An arginine on one of the target's helices is the landmark of this site: in the starting model it lies against a phenylalanine of the binder and forms a salt bridge with a binder glutamate. Around it are more arginines, leucines, a valine and stretches of loop. The target is a DUF7882 domain-containing protein from Rathayibacter, possibly just one domain of it, and the binder is a 119-residue nanobody. Nothing here is measured; all structures and binding effects are computational predictions.

Target sequence: MIFGAWRRRIVFDDRTLTHLRVALRTRMERGASFRLTWSTAGDGGYRSQAILVHPGSVLEYRFDGHHADLLNRAWLRELLGPTLSRDMVLTAEPV

Starting nanobody: EVQLLESGGGLVQPGGSLRLSCAASGRTGNLLFEAWFRQAPGKERELVSEIIGNIGIYYADSVKGRFTISRDNSKNTLYLQMNSLKPEDTAVYYCNAQGVQNGDYNDYWGQGTLVTVSS

Structure prediction before any mutation:
Amino acid sequence: MIFGAWRRRIVFDDRTLTHLRVALRTRMERGASFRLTWSTAGDGGYRSQAILVHPGSVLEYRFDGHHADLLNRAWLRELLGPTLSRDMVLTAEPV
Amino acid sequence: EVQLLESGGGLVQPGGSLRLSCAASGRTGNLLFEAWFRQAPGKERELVSEIIGNIGIYYADSVKGRFTISRDNSKNTLYLQMNSLKPEDTAVYYCNAQGVQNGDYNDYWGQGTLVTVSS
């Protein structure tokens, strides 16, 4: 994923990126502003990272392969949340 | 509360076309998941097609290239255009929507509309 005017590169696997694309575009099209938060595993713990997303944010989605998998509705419900302005926290895909 | 009403079912010959409609009424502004399901006699209900967040679109492999899901936001109506119909498409078709109410996602189902594909 490429974010912002400085074209920050943020790496997600294709399945995660498929779900993020739907969830991010849905919130943006409905006029929401929110933080997307995710963790990267480090050698001694977790590093939390966040970006501010708003309807005018520039996002490019780049996939490494095919992504024609069935969408996980439970995962999308978690990403979309009960309100569209709440922080979007990326967690592991629920079963 | 959201209410869903399907229409457009009927009897059609193989190779024919039908367009199903699902009119939504009530507090529809919170709907985020909208889908068509079908249930053939003696079978479990299966997902046919879905719109998620106005941009995520899914089709079951058995209908891909023949069916088209769409939405008219001004009429709060979900459509399923069904082309090149086969006897295997015979089922009761259900409209489904999911939206937020009281901090949780609620499912809404229509009563169904029968589609029969037969000579």

Numbering runs sequentially along each chain, not by an antibody scheme. Every replacement is in the nanobody, and each mutant is made from, and compared with, the best design so far.

Tyr105Leu replaces a CDR3 tyrosine that rests against the target's Arg77 and Gly81 and hydrogen-bonds to the Gly81 backbone. The predicted verdict is a loss. The mutant cannot be placed reliably on the target, so there are no new contacts to read, but leucine plausibly lacks the reach and flat face of an aromatic ring.

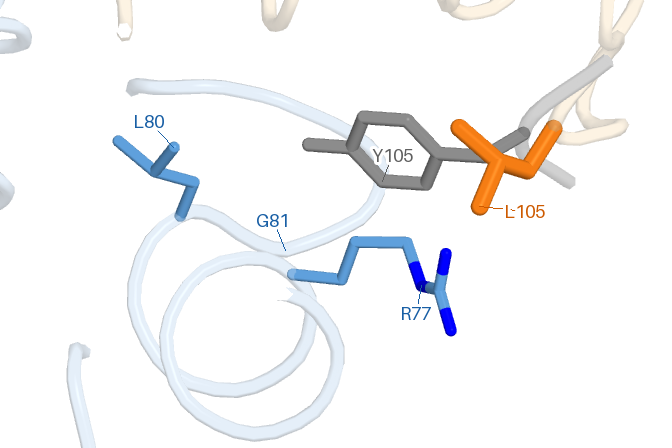
Tyr105Leu laid onto the earlier pose, with the old side chain gray, the new one orange and the target's Arg77, Leu80 and Gly81 blue. Throughout, dashed lines are the polar contacts of just the one model drawn; the text goes by what most predictions agree on, which may be fewer bonds.

Leu31His + Gln98Leu changes a CDR1 residue whose backbone hydrogen-bonds to the target's Arg30, and a CDR3 glutamine that hydrogen-bonds to its Arg77. Set against the starting design, this mutant is predicted to be a weaker binder. Its position on the target is uncertain. Leucine cannot accept a hydrogen bond from arginine, which may matter, though either replacement could be responsible.

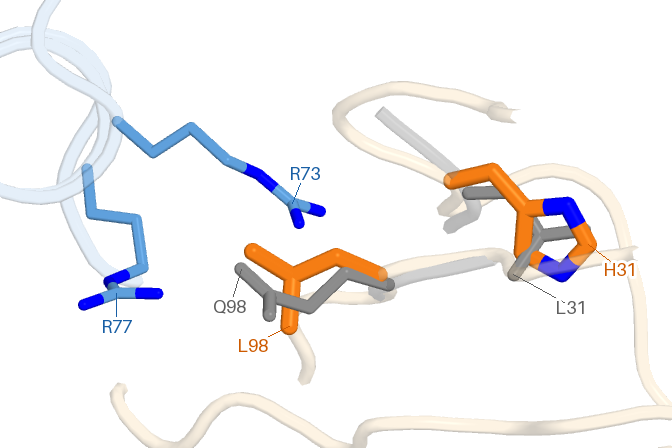
Leu31His + Gln98Leu laid onto the earlier pose, with the target's Arg73 and Arg77.

Phe33Tyr adds a hydroxyl to a CDR1 ring nestled among the target's Arg73, Leu76, Arg77 and Leu80. It comes out as affinity-reducing in the prediction, and no dependable binding geometry emerges. Leucines and arginine stems make a greasy seat, where a hydroxyl may find neither room nor a partner.

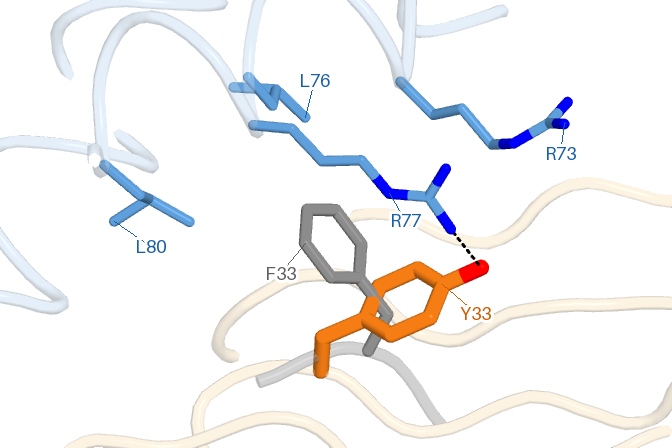
Phe33Tyr with the target's Arg73, Leu76, Arg77 and Leu80.

Gly53Thr + Ile55Glu alters CDR2, where the glycine only grazes the target's Thr26 and Glu29 and the isoleucine lies on its Val22 and Arg25. Predicted affinity decreases, and the model settles on no trustworthy complex. Glutamate may suit the valine surface poorly, or threonine may crowd the helix; the pair does not tell us which.

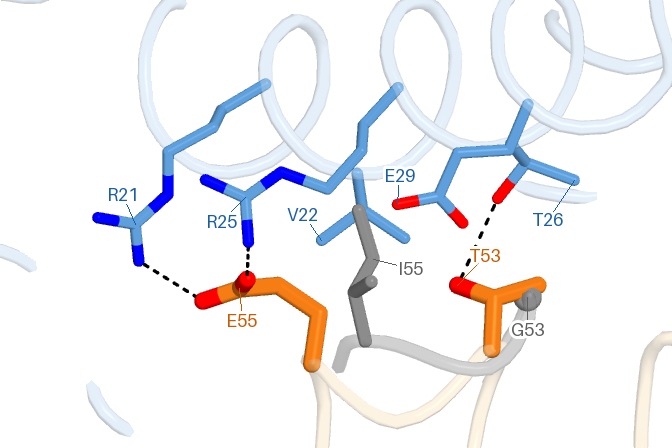
Gly53Thr + Ile55Glu with the target's Arg21, Val22, Arg25, Thr26 and Glu29.

Glu50Arg reverses the charge of the CDR2 residue that lies against the target's Arg73 and forms the salt bridge with it. After this replacement, the expected affinity is lower. The docking is unreliable, but the likely cause is simple: an attractive pair has become two neighbouring positive charges.

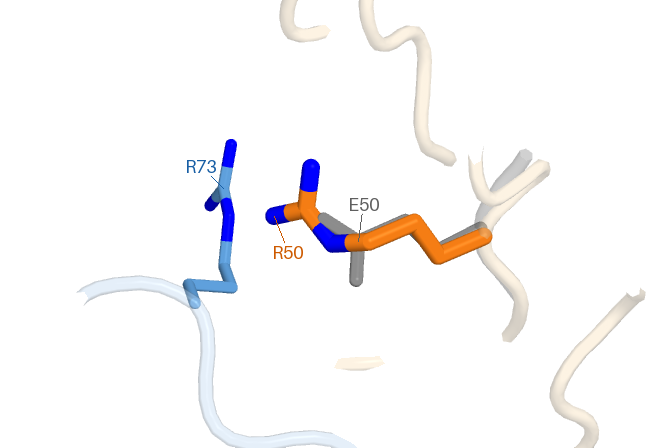
Glu50Arg laid onto the earlier pose, with the target's Arg73.

Tyr105Trp enlarges the ring that meets the target's Arg77 and Gly81. The computed verdict is a gain, and this becomes the best design so far. The indole lies across Arg77 and reaches Leu80, though the Gly81 hydrogen bond is absent from this model. The binder's Gly29 also gains a backbone hydrogen bond to the target's Arg30. A broader aromatic face probably covers the arginine and leucine better.

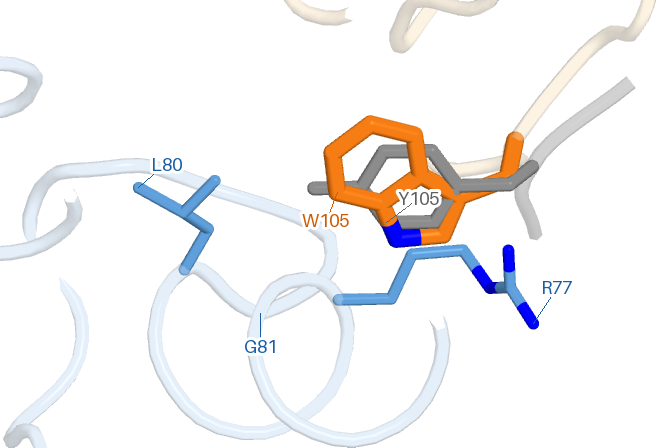
Tyr105Trp with the target's Arg77, Leu80 and Gly81.

With Trp105 in place, Ile55Phe replaces a side chain that now touches just the target's Arg25. This mutant is predicted to bind about as well as the best design so far, and is not kept. The ring adds Val22, and the binder's Gln98 meets the target's Arg73, but CDR1 gives up contacts with the target's Arg30. These changes may cancel.

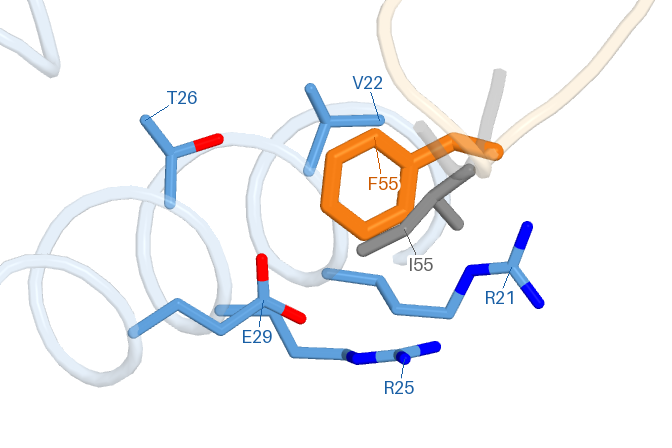
Ile55Phe with the target's Arg21, Val22, Arg25, Thr26 and Glu29.

Gly56Tyr + Gln98Asp replaces a CDR2 glycine that scarcely reaches the target's Val22 and Leu71, along with the glutamine bonded to its Arg77. The pair is predicted to be strongly affinity-enhancing, and both are carried forward. Tyr56 fills the space beside the target's Thr18, Val22 and Leu71 and hydrogen-bonds to the Asp69 backbone, while Asp98 forms salt bridges with Arg73 and Arg77. At the target's Arg30, a hydrogen bond from the binder's Asn30 replaces contacts from its Leu31 and Leu32. Filling a gap and matching charge are both plausible reasons, and this mutant alone cannot divide the credit.

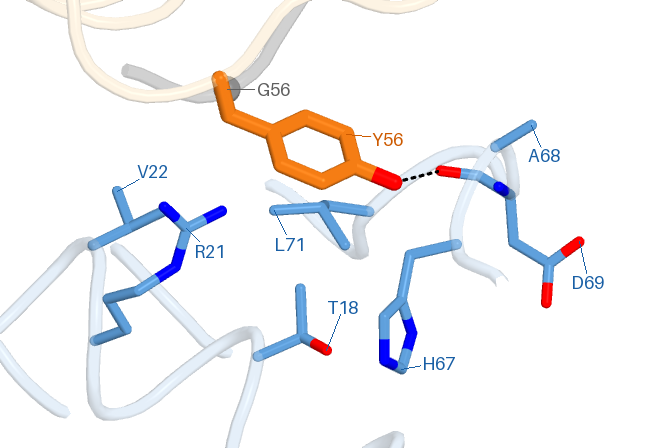
Gly56Tyr with the target's Thr18, Val22, Ala68, Asp69 and Leu71.

Ile55Phe is tried on this new background, where the isoleucine contacts the target's Val22 and Arg25. Predicted affinity is maintained, and isoleucine stays. The ring extends to Arg21, and the binder's Ile52 touches the target's Leu76, but the extra contact brings no evident benefit.

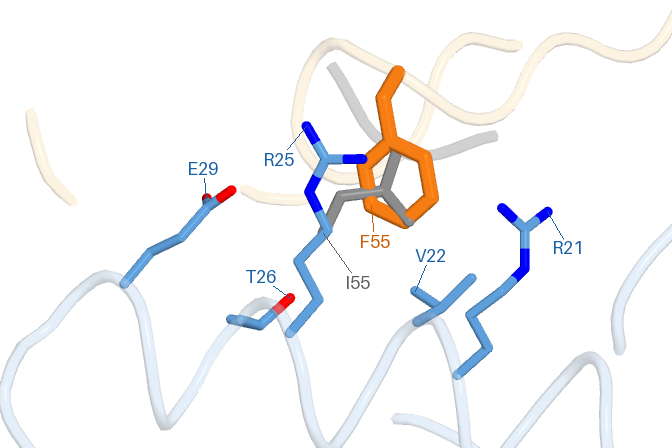
Ile55Phe with the target's Arg21, Val22, Arg25, Thr26 and Glu29.

Trp105Tyr restores the original residue where the indole now spans the target's Arg77, Leu80 and Leu84. After the reversion, computed affinity is lower. Tyrosine keeps Arg77 and hydrogen-bonds to the Gly81 backbone, but leaves both leucines, and the bond from the binder's Gly29 to the target's Arg30 goes too. Hydrophobic coverage seems to be what makes tryptophan preferable.

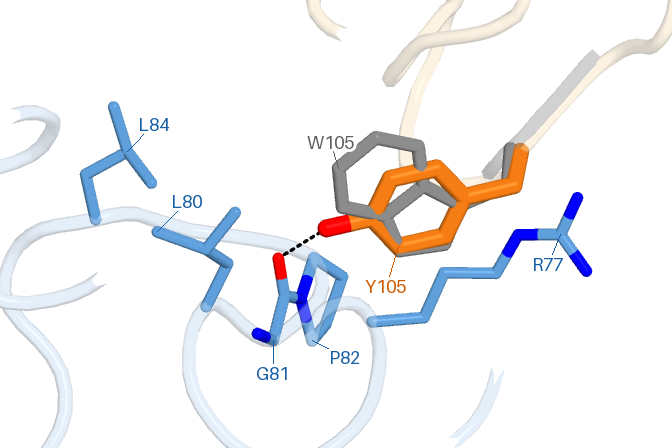
Trp105Tyr with the target's Arg77, Leu80, Gly81, Pro82 and Leu84.

Val100Leu lengthens a CDR3 side chain that sits against the target's Pro82 and Leu84. The predicted verdict is neutral, so valine stays. Leucine holds Pro82 but not Leu84, and the hydrogen bonding to the target's Arg30 shifts from the binder's Gly29 and Asn30 to its Leu31. This loop surface appears content with either aliphatic residue.

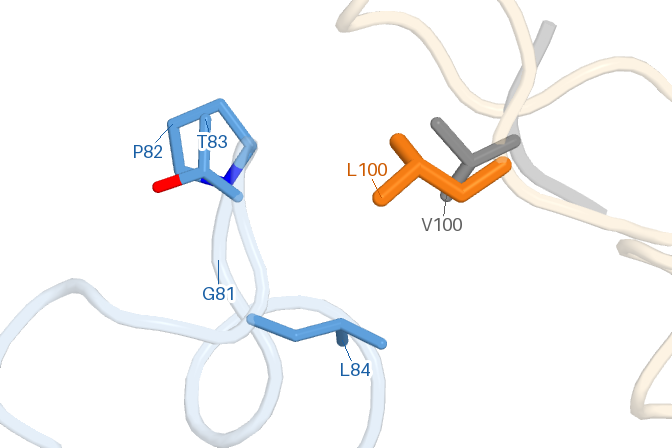
Val100Leu with the target's Gly81, Pro82, Thr83 and Leu84.

Gly53Arg + Asp98Asn changes the glycine that brushes the target's Glu29 and the aspartate paired with its Arg73 and Arg77. Against the best design so far, this is predicted to be a far weaker binder. Arg53 gains a salt bridge to Glu29 but comes close to the target's positive Arg30. Asn98 retains only a hydrogen bond to Arg77, and the binder's Tyr56 slips off the target's Val22. Repulsion, crowding and the lost negative charge could each contribute.

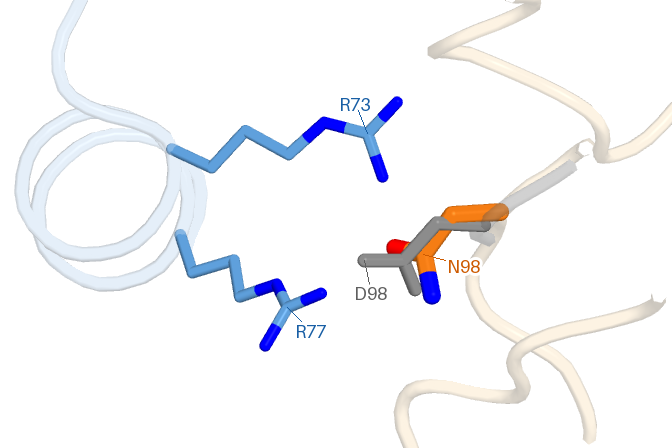
Asp98Asn with the target's Arg73 and Arg77.

Leu32Ile moves the branch point of a CDR1 side chain that leans on the target's Thr26. It is predicted to be affinity-enhancing, and joins the best design so far. Isoleucine touches the same threonine, so the contacts do not explain the gain. Its beta branch might fit more snugly or steady the loop.

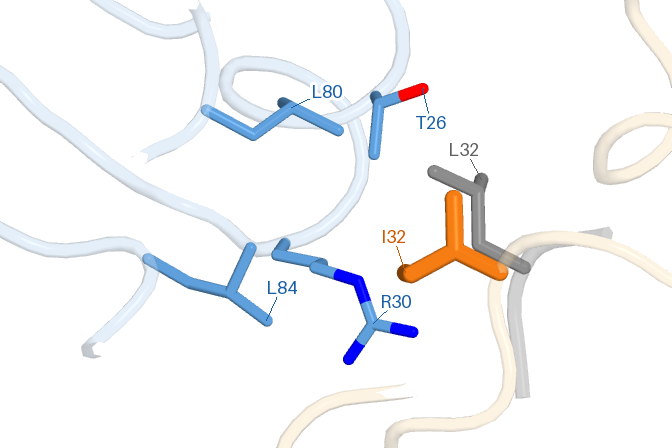
Leu32Ile with the target's Thr26, Arg30, Leu80 and Leu84.

Asp98Gln returns the starting residue in place of the aspartate that bridges the target's Arg73 and Arg77. Modelled affinity is essentially maintained, and aspartate is retained. Glutamine lies along Arg73 and hydrogen-bonds to Arg77, so a formal charge seems dispensable here. That points to Tyr56 as the main source of the earlier joint gain, and cautions against blaming lost charge for the result with Asn98.

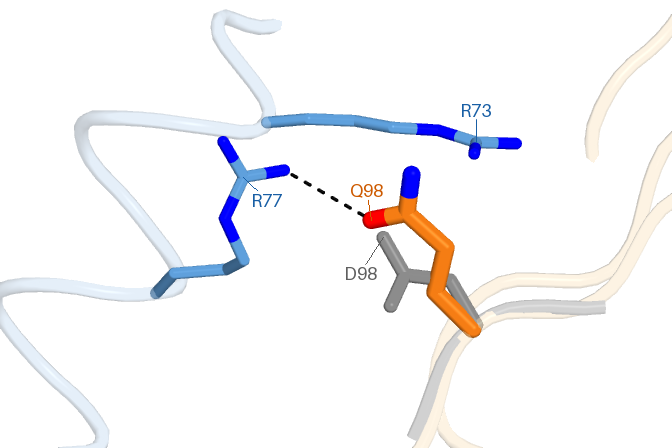
Asp98Gln with the target's Arg73 and Arg77.

Tyr56Val shrinks the residue that contacts the target's Thr18, Val22, Ala68 and Leu71 and bonds to the Asp69 backbone. After this replacement, predicted affinity is much lower. Valine makes no consistent contact with the target. The binder's Ile55 loses the target's Val22 and Thr26, and framework Leu47 loses its Leu70; fresh contacts from the binder's Ile32 and Ile57 do not compensate. The long ring and its hydroxyl apparently anchor this side of the interface.

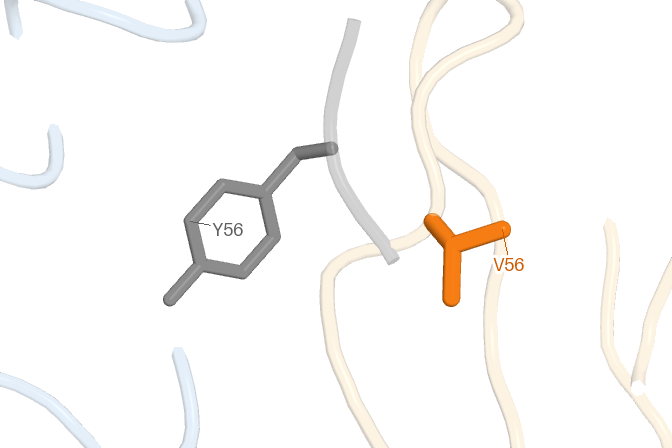
Tyr56Val, with the old binder laid onto the new pose and no target residues drawn.

Ile52Leu reshapes a CDR2 side chain that rests on the target's Val22. The computed verdict is a loss. Leucine contacts Thr26 instead, and the binder's Tyr56 leaves the target's Thr18 and Ala68, although it gains a hydrogen bond to the Leu71 backbone. Isoleucine's shape may help keep the tyrosine seated.

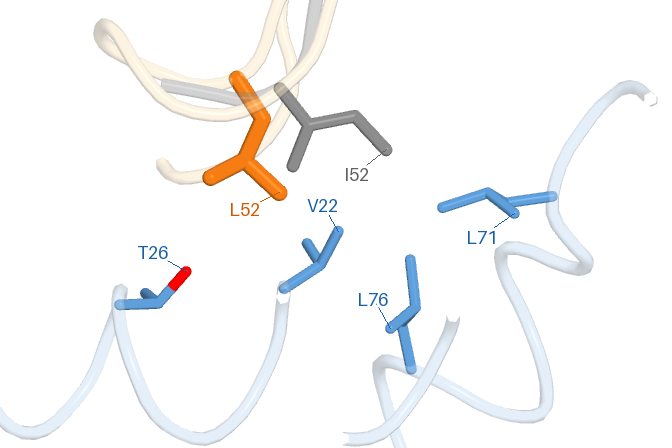
Ile52Leu with the target's Val22, Thr26, Leu71 and Leu76.

Ile55Phe comes up with Ile32 now present, and with Ile55 touching the target's Val22, Arg25, Thr26 and Glu29. The mutant is predicted to be an equivalent binder and is not adopted. The ring keeps Val22 and Arg25 and trades the others for Arg21, suggesting that either hydrophobic shape can cover this helix face.

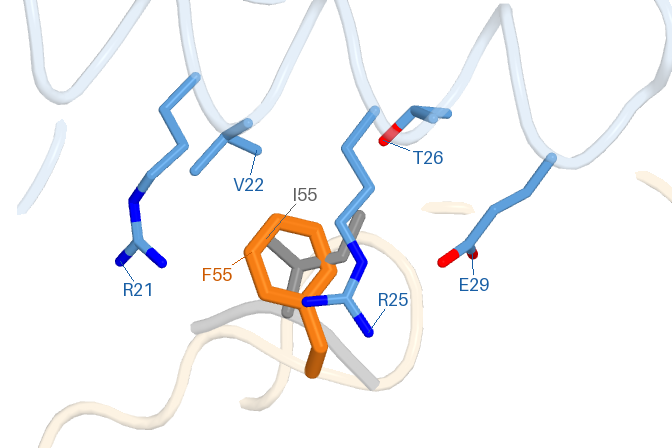
Ile55Phe with the target's Arg21, Val22, Arg25, Thr26 and Glu29.

Ile55Phe + Val100Leu changes that same isoleucine together with the valine against the target's Pro82 and Leu84. The combination is affinity-neutral in the prediction, and neither replacement is kept. Phe55 again covers Arg21, Val22 and Arg25, and Leu100 holds both of valine's partners. The binder's Asp107 gains a salt bridge to the target's Arg73, while its Asn30 and Trp105 lose the target's Leu84. Extra bulk seems merely to redistribute the contacts.

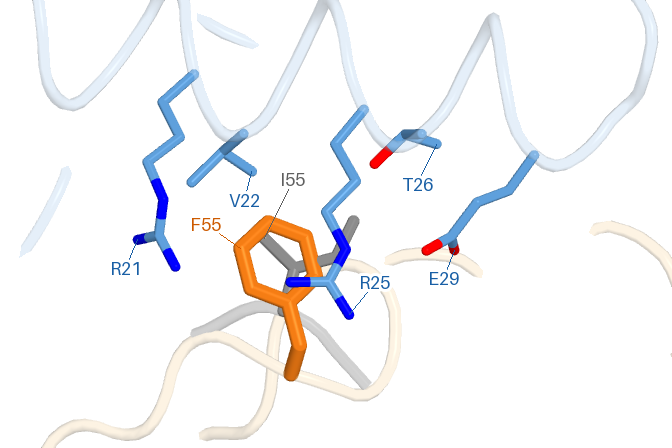
Ile55Phe with the target's Arg21, Val22, Arg25, Thr26 and Glu29.

The best design overall is Leu32Ile + Gly56Tyr + Gln98Asp + Tyr105Trp. It is predicted to bind far better than the starting nanobody, through a confidently modelled interface.

Final nanobody: EVQLLESGGGLVQPGGSLRLSCAASGRTGNLIFEAWFRQAPGKERELVSEIIGNIYIYYADSVKGRFTISRDNSKNTLYLQMNSLKPEDTAVYYCNADGVQNGDWNDYWGQGTLVTVSS

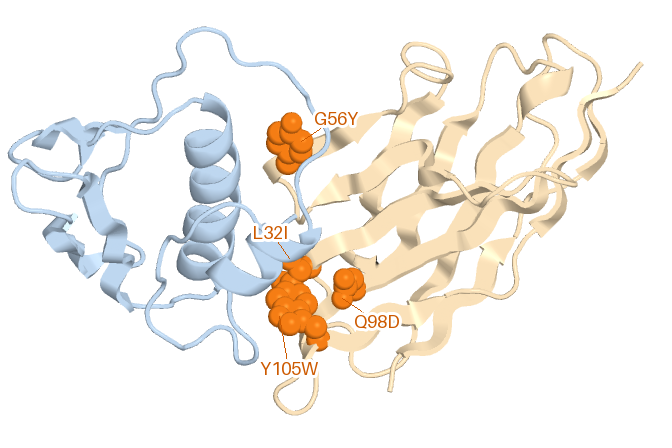
The whole final complex, with the target pale blue, the binder pale orange and the side chains that differ from the start as orange spheres.

For this target, the predictions favor aromatic anchors around a polar, arginine-facing centre. The binder's position 56 wants tyrosine, long enough to reach the target's Thr18, Val22, Ala68 and Leu71 and to bond to the Asp69 backbone. Position 105 does best with tryptophan across the target's Arg77, Leu80 and Leu84, and position 33 with phenylalanine against its Arg73 and Leu76. Facing the target's Arg73 and Arg77, the models favor glutamate at binder position 50 and either aspartate or glutamine at 98. Isoleucine is preferred to leucine at 32 and 52, while 55 accepts isoleucine or phenylalanine and 100 accepts valine or leucine.

The predictions argue against small aliphatic residues at binder positions 56 and 105, a hydroxyl on the ring at 33, and a positive charge at 50. Gly53 is also best left alone, and leucine or asparagine at 98, glutamate at 55 and histidine at 31 treated with caution, though each of these was changed only as part of a pair.